The surface this nanobody covers on the bacterial ribonuclease VapC is a patchwork of helices and loops. It offers tyrosine and proline rings, small hydrophobic side chains, a few charges and stretches of exposed backbone.

Target sequence: MAYLDTSVLGSYYCPETLSAAVNRALAALPAPAISPLVDVEFCSLLALKVRQRELTRAAAQKALAQFRQHLSDGYYQSLEIGAREYDIARTWLAGFNTPLRTLDALHLACAHAHGRTLWTTDKPLAQAAHALGVNHRLLKV

Starting nanobody: QVQLQESGGGLVQAGGSLRLSCAVSGITFSKYNMYWYRQAPGKQRELVAIINIADLTFYADSAKGRFTISRDNTKNTVYLQMDNLKPEDTAVYYCNASRFRRGYWGQGTQVTVSS

In silico complex, binder last:
Amino acid sequence: MAYLDTSVLGSYYCPETLSAAVNRALAALPAPAISPLVDVEFCSLLALKVRQRELTRAAAQKALAQFRQHLSDGYYQSLEIGAREYDIARTWLAGFNTPLRTLDALHLACAHAHGRTLWTTDKPLAQAAHALGVNHRLLKV
Amino acid sequence: QVQLQESGGGLVQAGGSLRLSCAVSGITFSKYNMYWYRQAPGKQRELVAIINIADLTFYADSAKGRFTISRDNTKNTVYLQMDNLKPEDTAVYYCNASRFRRGYWGQGTQVTVSS
Repeated sequence: MAYLDTSVLGSYYCPETLSAAVNRALAALPAPAISPLVDVEFCSLLALKVRQRELTRAAAQKALAQFRQHLSDGYYQSLEIGAREYDIARTWLAGFNTPLRTLDALHLACAHAHGRTLWTTDKPLAQAAHALGVNHRLLKV
Repeated sequence: QVQLQESGGGLVQAGGSLRLSCAVSGITFSKYNMYWYRQAPGKQRELVAIINIADLTFYADSAKGRFTISRDNTKNTVYLQMDNLKPEDTAVYYCNASRFRRGYWGQGTQVTVSS
């Protein structure tokens, strides 16, 4: 049972070096979960790619439309980030012994509080998850 | 039954071209990301190209500038146009169709590039 951070969606919807590994992993996964944070971050990721001319606006709109259709078709379970998840993230950050930033801490807290394995393509996030004892999987080639 | 059938392989001289096809049945083709992989004798299977359901593409470094992936959702077929072929392109080429919770492989088609 997996919670996907935004890096996984980026690789799935915008083909790149890790996309084949991400696709194989997701093909075997029966019920991936995300949060509304992932939804917002995916929009931000696409906007950045357009500003940097890595994608045209039309290509970004197509990628977003596919993500929205997957949401509508029920392929993702949506997990909430509420007071409990904020408390967990705050506690981890207040330990002053991780390089986590706010959004990554919230992804980890969401996965942890809902008993999900965090899936990510981001090595620093996976390292932080390991150090905090949070179940995780780094998707790599 | 889901079937992915590759075709278009064969023997070709270096510098030549081949067009591979993968005809897909038994799934809603337009909902699947499509991949070409290859496997040379004694090597691990490696990614060649990707085309997703939004028609965004990616190419492995070995394929960039020489290979072109495309898809035709009306024919349920993905293509790999291979130009300027080199002996190191000799491999069995496989198509793969994948989405959440589903992934399928073809049987492969042999491409042999002679000097």

Nothing here is measured in an experiment: the structures and binding effects are all computational predictions. Residues are numbered sequentially along each chain, not by an antibody scheme. Each variant is compared with the parent sequence, meaning the best design so far.

## Leu56 to Tyr

In the binder's CDR2 loop, Leu56 rests against the target's Pro15 and Ala59. What happens when it becomes tyrosine?

The substitution is predicted to be severely damaging and is dropped. No reliable bound arrangement emerges, so there are no new contacts to interpret. The larger, more rigid side chain may simply not fit.

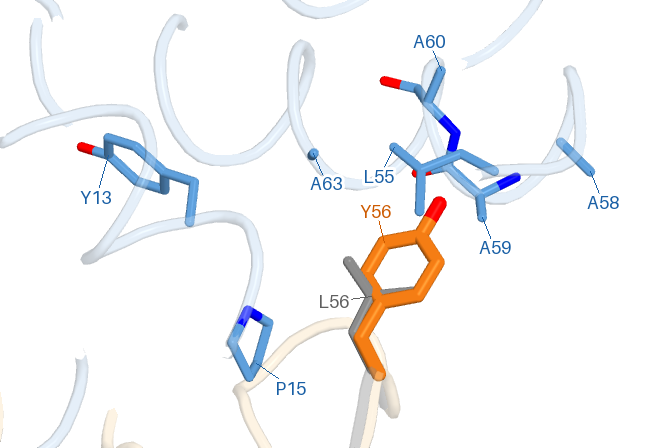
Binder Leu56 to Tyr is overlaid on the parent's pose, with the old side chain gray, the new one orange, and target residues including Pro15, Leu55 and Ala59 blue. Only one of the repeated predictions is pictured each time, with dashes for its possible hydrogen bonds; a bond that most other predictions lack is treated as absent in the text.

## Phe100 to Ile and Gly103 to Glu

In CDR3, Phe100 sits among the target's Tyr12, Leu26, Pro32, Tyr75 and Tyr76, while Gly103 only grazes target Ala27. How does the binder fare with isoleucine at 100 and glutamate at 103?

Computed binding goes up, and both substitutions enter the parent sequence. Ile100 occupies much the same hydrophobic patch and adds a backbone hydrogen bond to target Tyr12. Glu103 forms a salt bridge with target Arg24, although the binder's Asn33 and Tyr37 lose hydrogen bonds. Either new interaction could explain the gain, and their contributions cannot be separated.

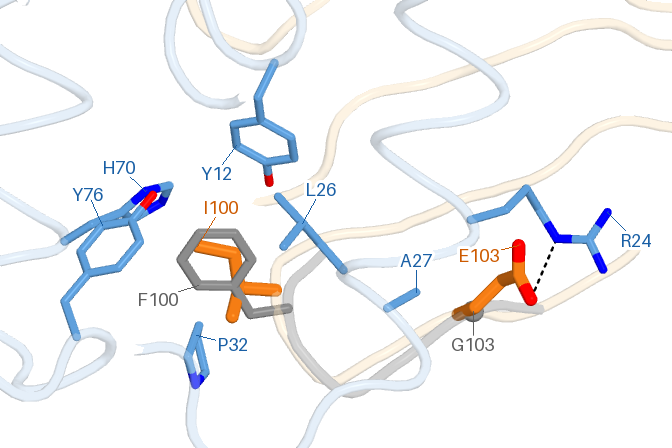
Binder Phe100 to Ile and Gly103 to Glu are shown with target Tyr12, Arg24, Leu26, Pro32 and Tyr76.

## Ala54 to Ile

Ala54 in CDR2 touches Lys62 on a target helix. What does an isoleucine do here?

It is predicted to be advantageous and is carried forward. Ile54 keeps the contact with target Lys62 and also reaches the adjacent Ala63. Lysine has a long hydrocarbon stem, and a branched hydrophobic side chain probably covers this surface better than a lone methyl group.

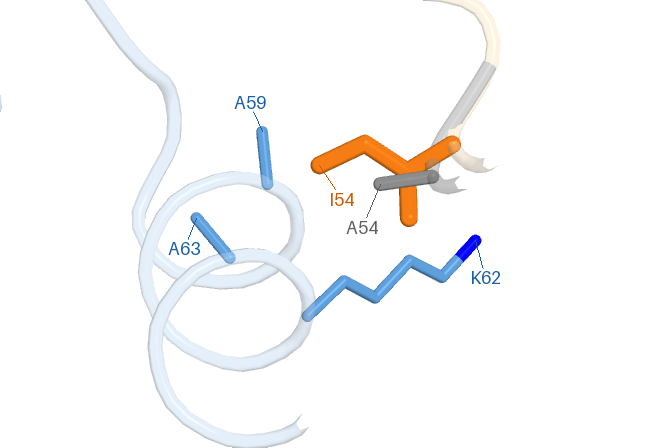
Binder Ala54 to Ile is shown beside target Ala59, Lys62 and Ala63.

## Ile53 to Val and Ile54 to Val

The binder's Ile53 lies against target Gln66, and its Ile54 against target Lys62 and Ala63. Does shortening both to valine matter?

The pair is predicted to be tolerated, with no clear gain, so the parent sequence keeps its isoleucines. The valines still meet the target's Gln66 and Lys62, but no longer its Ala63. That last contact therefore seems dispensable, and a smaller branched side chain may cover enough of the helix.

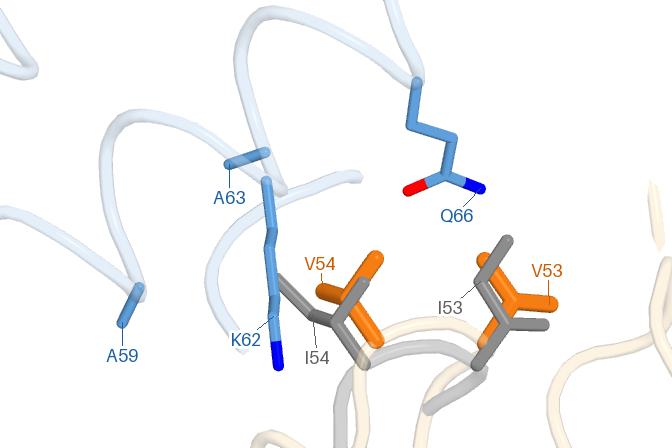
Binder Ile53 to Val and Ile54 to Val are shown with target Lys62, Ala63 and Gln66.

## Arg101 to Gly

Arg101 in CDR3 hydrogen-bonds to the backbone of target Leu26 and Pro30, and leans on target Pro30 and Tyr75. What follows when glycine removes its side chain?

Computed binding goes up, and Gly101 joins the parent sequence. Its backbone now pairs with those of both Leu26 and Ala27 on the target, while binder Ile100 gains packing against target Leu26 and Pro32. Glycine can adopt backbone angles that other residues resist, which may let the loop settle closer.

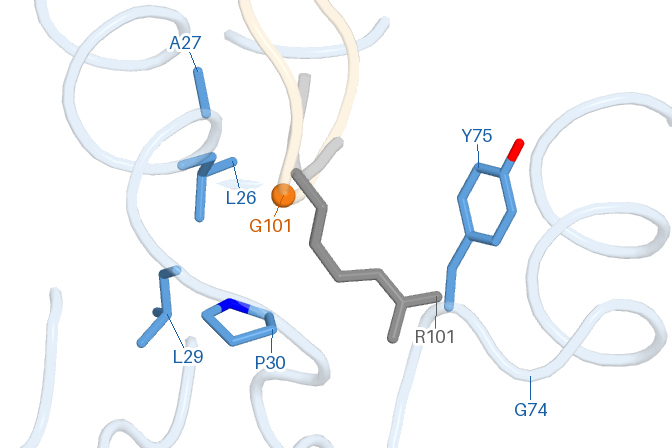
Binder Arg101 to Gly is shown with target Leu26, Ala27, Pro30 and Tyr75.

## Ile100 to Ser

Binder Ile100 contacts the target's Tyr12, Leu26, Pro32, Tyr75 and Tyr76, and makes a backbone hydrogen bond to Tyr12. How does serine compare?

Computed binding goes down sharply, and isoleucine stays. The variant cannot be placed on the target with any certainty. A small polar side chain probably leaves this hydrophobic patch unfilled.

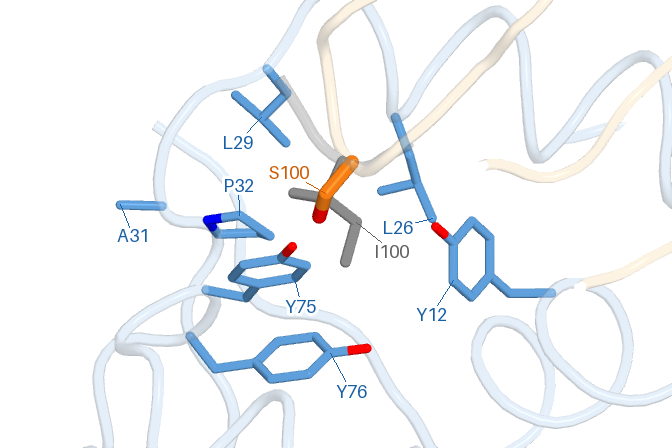
Binder Ile100 to Ser is overlaid on the parent's pose among target Tyr12, Leu26, Pro32, Tyr75 and Tyr76.

## Phe58 to Thr and Arg99 to Leu

Phe58 in CDR2 lies along the target's Pro15, Glu16 and Thr17. Arg99 in CDR3 rests on target Tyr75 and hydrogen-bonds to it. What comes of threonine at 58 together with leucine at 99?

The combination is predicted to be strongly damaging, and neither substitution is kept. Thr58 hydrogen-bonds to the backbone of target Pro15 and touches Thr17 and Leu18, but binder residues 50, 52 and 58 all stop packing against that proline. Leu99 meets target His70 and Tyr75 without the hydrogen bond. The losses at either site could be responsible.

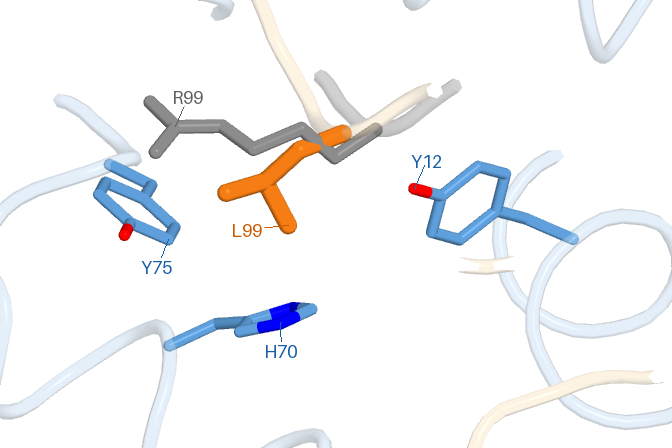
Binder Arg99 to Leu is shown with target Tyr12, His70 and Tyr75.

## Asn52 to Tyr

Asn52 in CDR2 hydrogen-bonds to the backbone of target Tyr13 and touches target Pro15. What is the effect of a tyrosine in its place?

Computed binding goes down steeply, so Asn52 remains. Tyr52 bonds to the backbone of target Tyr12 instead, and neither it nor binder Ile50 packs against target Pro15. The long aromatic side chain likely disturbs a close fit that the short amide allows.

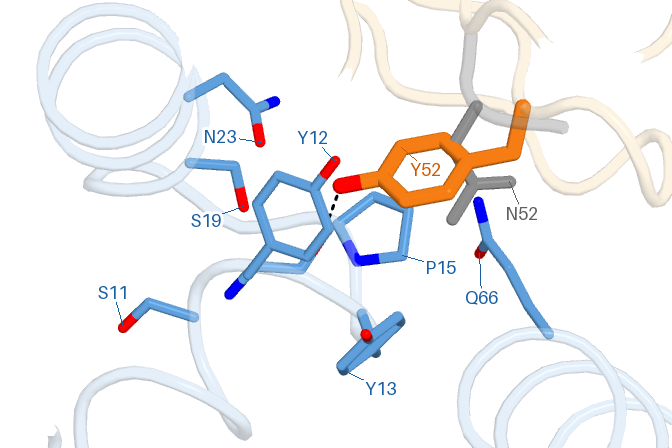
Binder Asn52 to Tyr is shown with target Tyr12, Tyr13 and Pro15.

## Thr57 to Val and Phe58 to Ile

Binder Thr57 just brushes target Pro15, while its neighbor Phe58 covers the target loop from Pro15 to Thr17. How do valine at 57 and isoleucine at 58 perform?

Together they are predicted to be highly damaging and are set aside. Val57 makes no lasting contact, and Ile58 touches target Leu18 instead. The binder's Ile50 and Asn52 lose their hold on target Pro15, and the Asn52 hydrogen bond disappears. A new salt bridge elsewhere, from binder Lys31 to target Asp73, suggests that the nanobody has shifted, perhaps for want of the flat ring at 58.

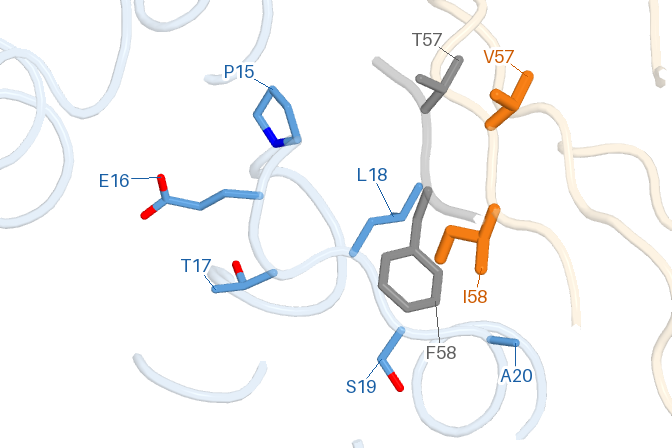
Binder Thr57 to Val and Phe58 to Ile are shown along the target stretch from Pro15 to Ala20.

## Asn52 to Ile

Binder Asn52 contacts the target's Tyr13 backbone and Pro15 ring. What if it becomes isoleucine, which is fairly compact but nonpolar?

Computed binding goes down, and the parent sequence stands. Ile52 packs against target Tyr13 and Pro15, but its side chain cannot form the hydrogen bond, and binder Ile50 again loses the proline. The added packing apparently does not repay those losses.

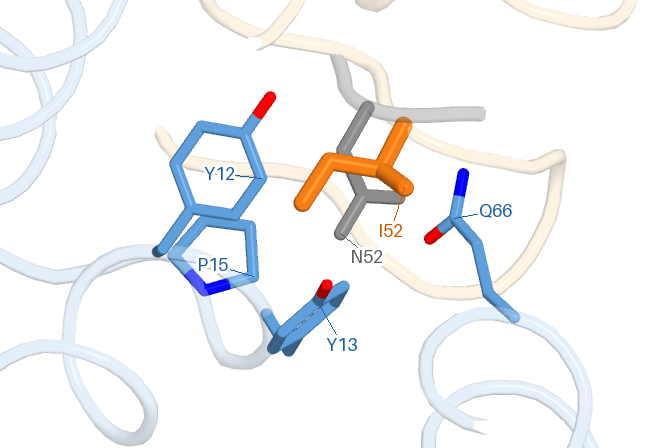
Binder Asn52 to Ile is shown with target Tyr12, Tyr13, Pro15 and Gln66.

## Phe58 to Leu and Gly101 to Lys

Binder Phe58 spans target Pro15, Glu16 and Thr17, and binder Gly101 pairs with the backbone of target Leu26 and Ala27. Where do leucine at 58 and lysine at 101 leave the design?

This variant is predicted to be damaging and is not adopted. Leu58 holds target Pro15 and Glu16 but misses Thr17. Lys101 gains contact with target Pro30 and Pro32 while giving up the backbone bond to Ala27. Reduced coverage at 58, a less pliable CDR3, or both may account for the decline.

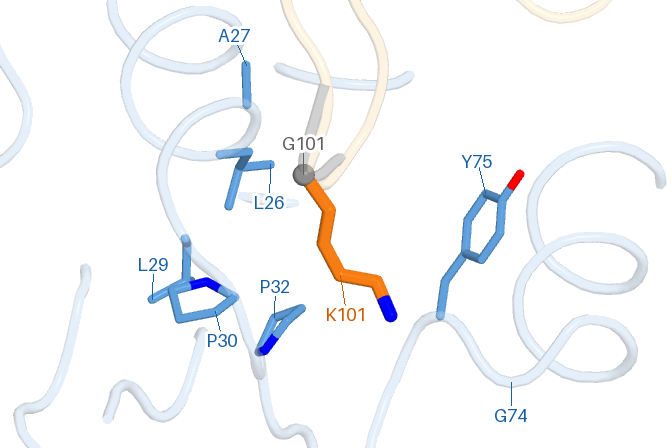
Binder Gly101 to Lys is shown with target Leu26, Ala27, Pro30 and Pro32.

## Arg99 to His and Ile100 to Thr

Binder Arg99 engages target Tyr75, and Ile100 next to it fills the target's hydrophobic patch. What results when they become histidine and threonine, respectively?

Computed binding goes down a long way, and both substitutions are discarded. His99 preserves the packing and hydrogen bond with target Tyr75. Thr100 keeps the backbone bond to target Tyr12 but none of the packing. Given the serine result, position 100 is the likelier cause, though histidine may contribute.

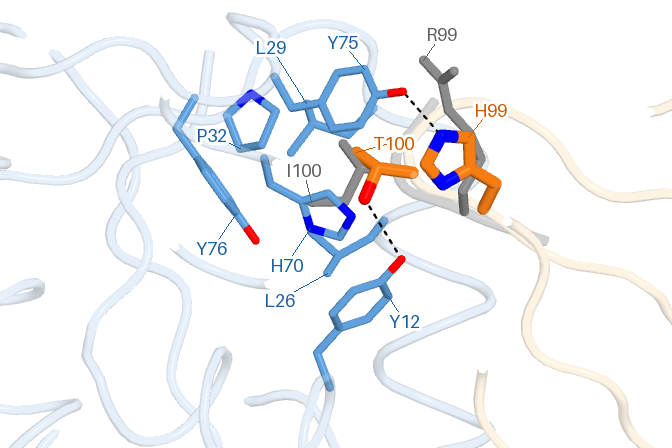
Binder Arg99 to His and Ile100 to Thr are shown with target Tyr12, Leu26, Pro32, Tyr75 and Tyr76.

## Asn33 to Trp and Gly101 to Ile

Asn33 in CDR1 makes only glancing contact with target Tyr12 and Asn23, while binder Gly101 bonds to the backbone of target Leu26 and Ala27. How does the interface respond to tryptophan at 33 and isoleucine at 101?

The pair is predicted to be very damaging and is left behind. Trp33 reaches the target's Tyr12, Tyr13, Pro15 and Ser19. However, Ile101 hardly meets the target, and both it and binder Arg102 lose their backbone hydrogen bonds. A branched residue at 101 plausibly disrupts this pairing, although crowding by the tryptophan cannot be excluded.

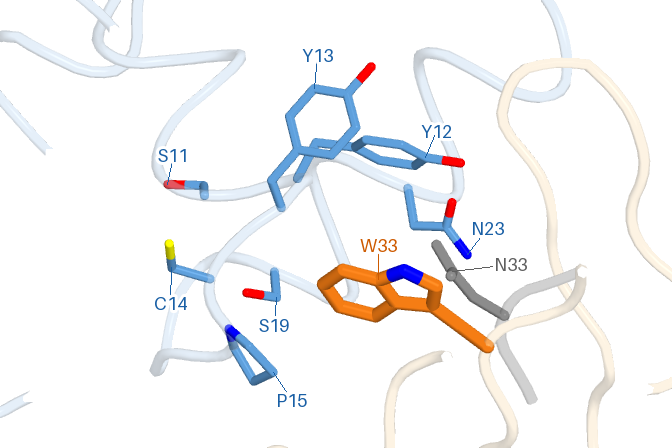
Binder Asn33 to Trp is shown with target Tyr12, Tyr13, Pro15, Ser19 and Asn23.

## Tyr35 to Trp

Tyr35 in CDR1 lies against target Asn23 and hydrogen-bonds to it. What difference does tryptophan make?

It is predicted to be tolerated, with binding about level, and the parent sequence retains tyrosine. Trp35 spreads over the target's Ser19, Ala20 and Asn23 without the hydrogen bond, while binder Asn33 picks up a bond to Asn23. The gains and losses seem to cancel.

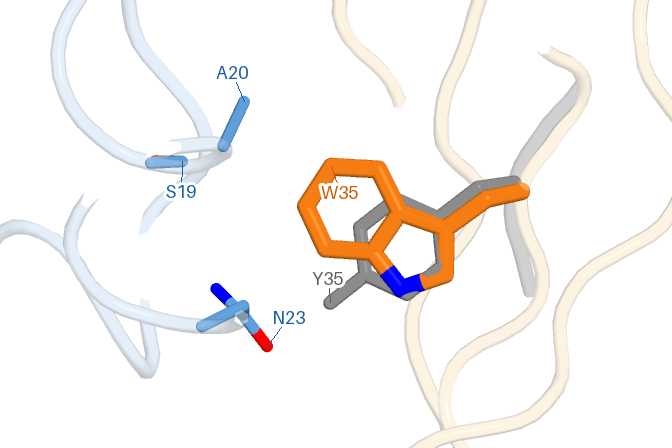
Binder Tyr35 to Trp is shown with target Ser19, Ala20 and Asn23.

## Asn52 to Met

Binder Asn52 sits against target Pro15, bonded to the backbone of target Tyr13. How does a flexible methionine behave there?

Computed binding goes down markedly, and asparagine is retained. Met52 touches both target residues but makes no hydrogen bond, and the binder's Ile50 and Ile54 lose contact with target Pro15 and Gln66, respectively. Tyrosine, isoleucine and methionine all forfeit the same backbone bond, which suggests that this site depends on a short polar side chain.

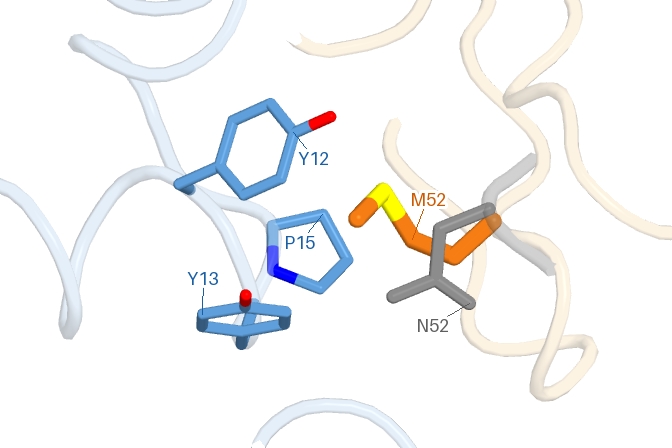
Binder Asn52 to Met is shown with target Tyr12, Tyr13 and Pro15.

## The resulting design

The best design overall carries Ala54 to Ile, Phe100 to Ile, Arg101 to Gly and Gly103 to Glu. Its computed binding is far above that of the starting nanobody, and its interface is predicted with confidence.

Final sequence: QVQLQESGGGLVQAGGSLRLSCAVSGITFSKYNMYWYRQAPGKQRELVAIINIIDLTFYADSAKGRFTISRDNTKNTVYLQMDNLKPEDTAVYYCNASRIGREYWGQGTQVTVSS

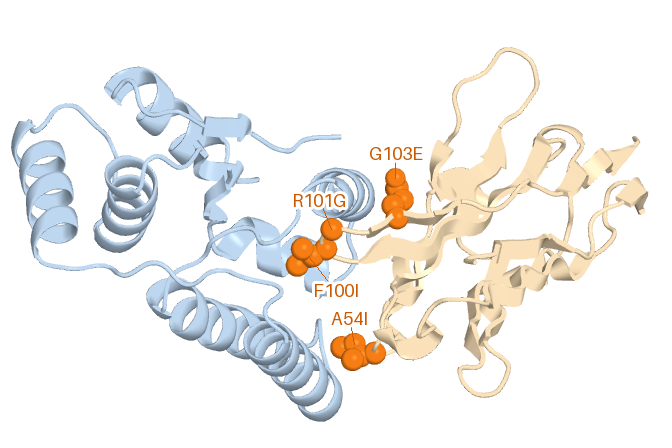
The whole complex is shown with the target pale blue, the binder pale orange, and the side chains that differ from the start as orange spheres.

In CDR3, the predictions favor a hydrophobic residue such as isoleucine at 100, seated among the target's Tyr12, Leu26, Pro32, Tyr75 and Tyr76. They favor glycine at 101, where the loop pairs with the backbone of target Leu26 and Ala27. On either side, binder Arg99 bonds to target Tyr75 and binder Glu103 to target Arg24, though neither is tested alone.

In CDR2, the predictions favor a close fit around target Pro15, supplied by the binder's Ile50, Asn52, Leu56 and Phe58, with Asn52 bonding to the target backbone. The case for phenylalanine rests on paired substitutions only. There is more latitude at binder positions 53 and 54, where isoleucine or valine serves, and at 35 in CDR1, which accepts tyrosine or tryptophan.

The predictions weigh against small polar residues at binder position 100, tyrosine at 56, and bulky or nonpolar replacements for Asn52. Across this surface, they tend to favor keeping the hydrogen bonds to the target's backbone over trading them for extra side-chain contact.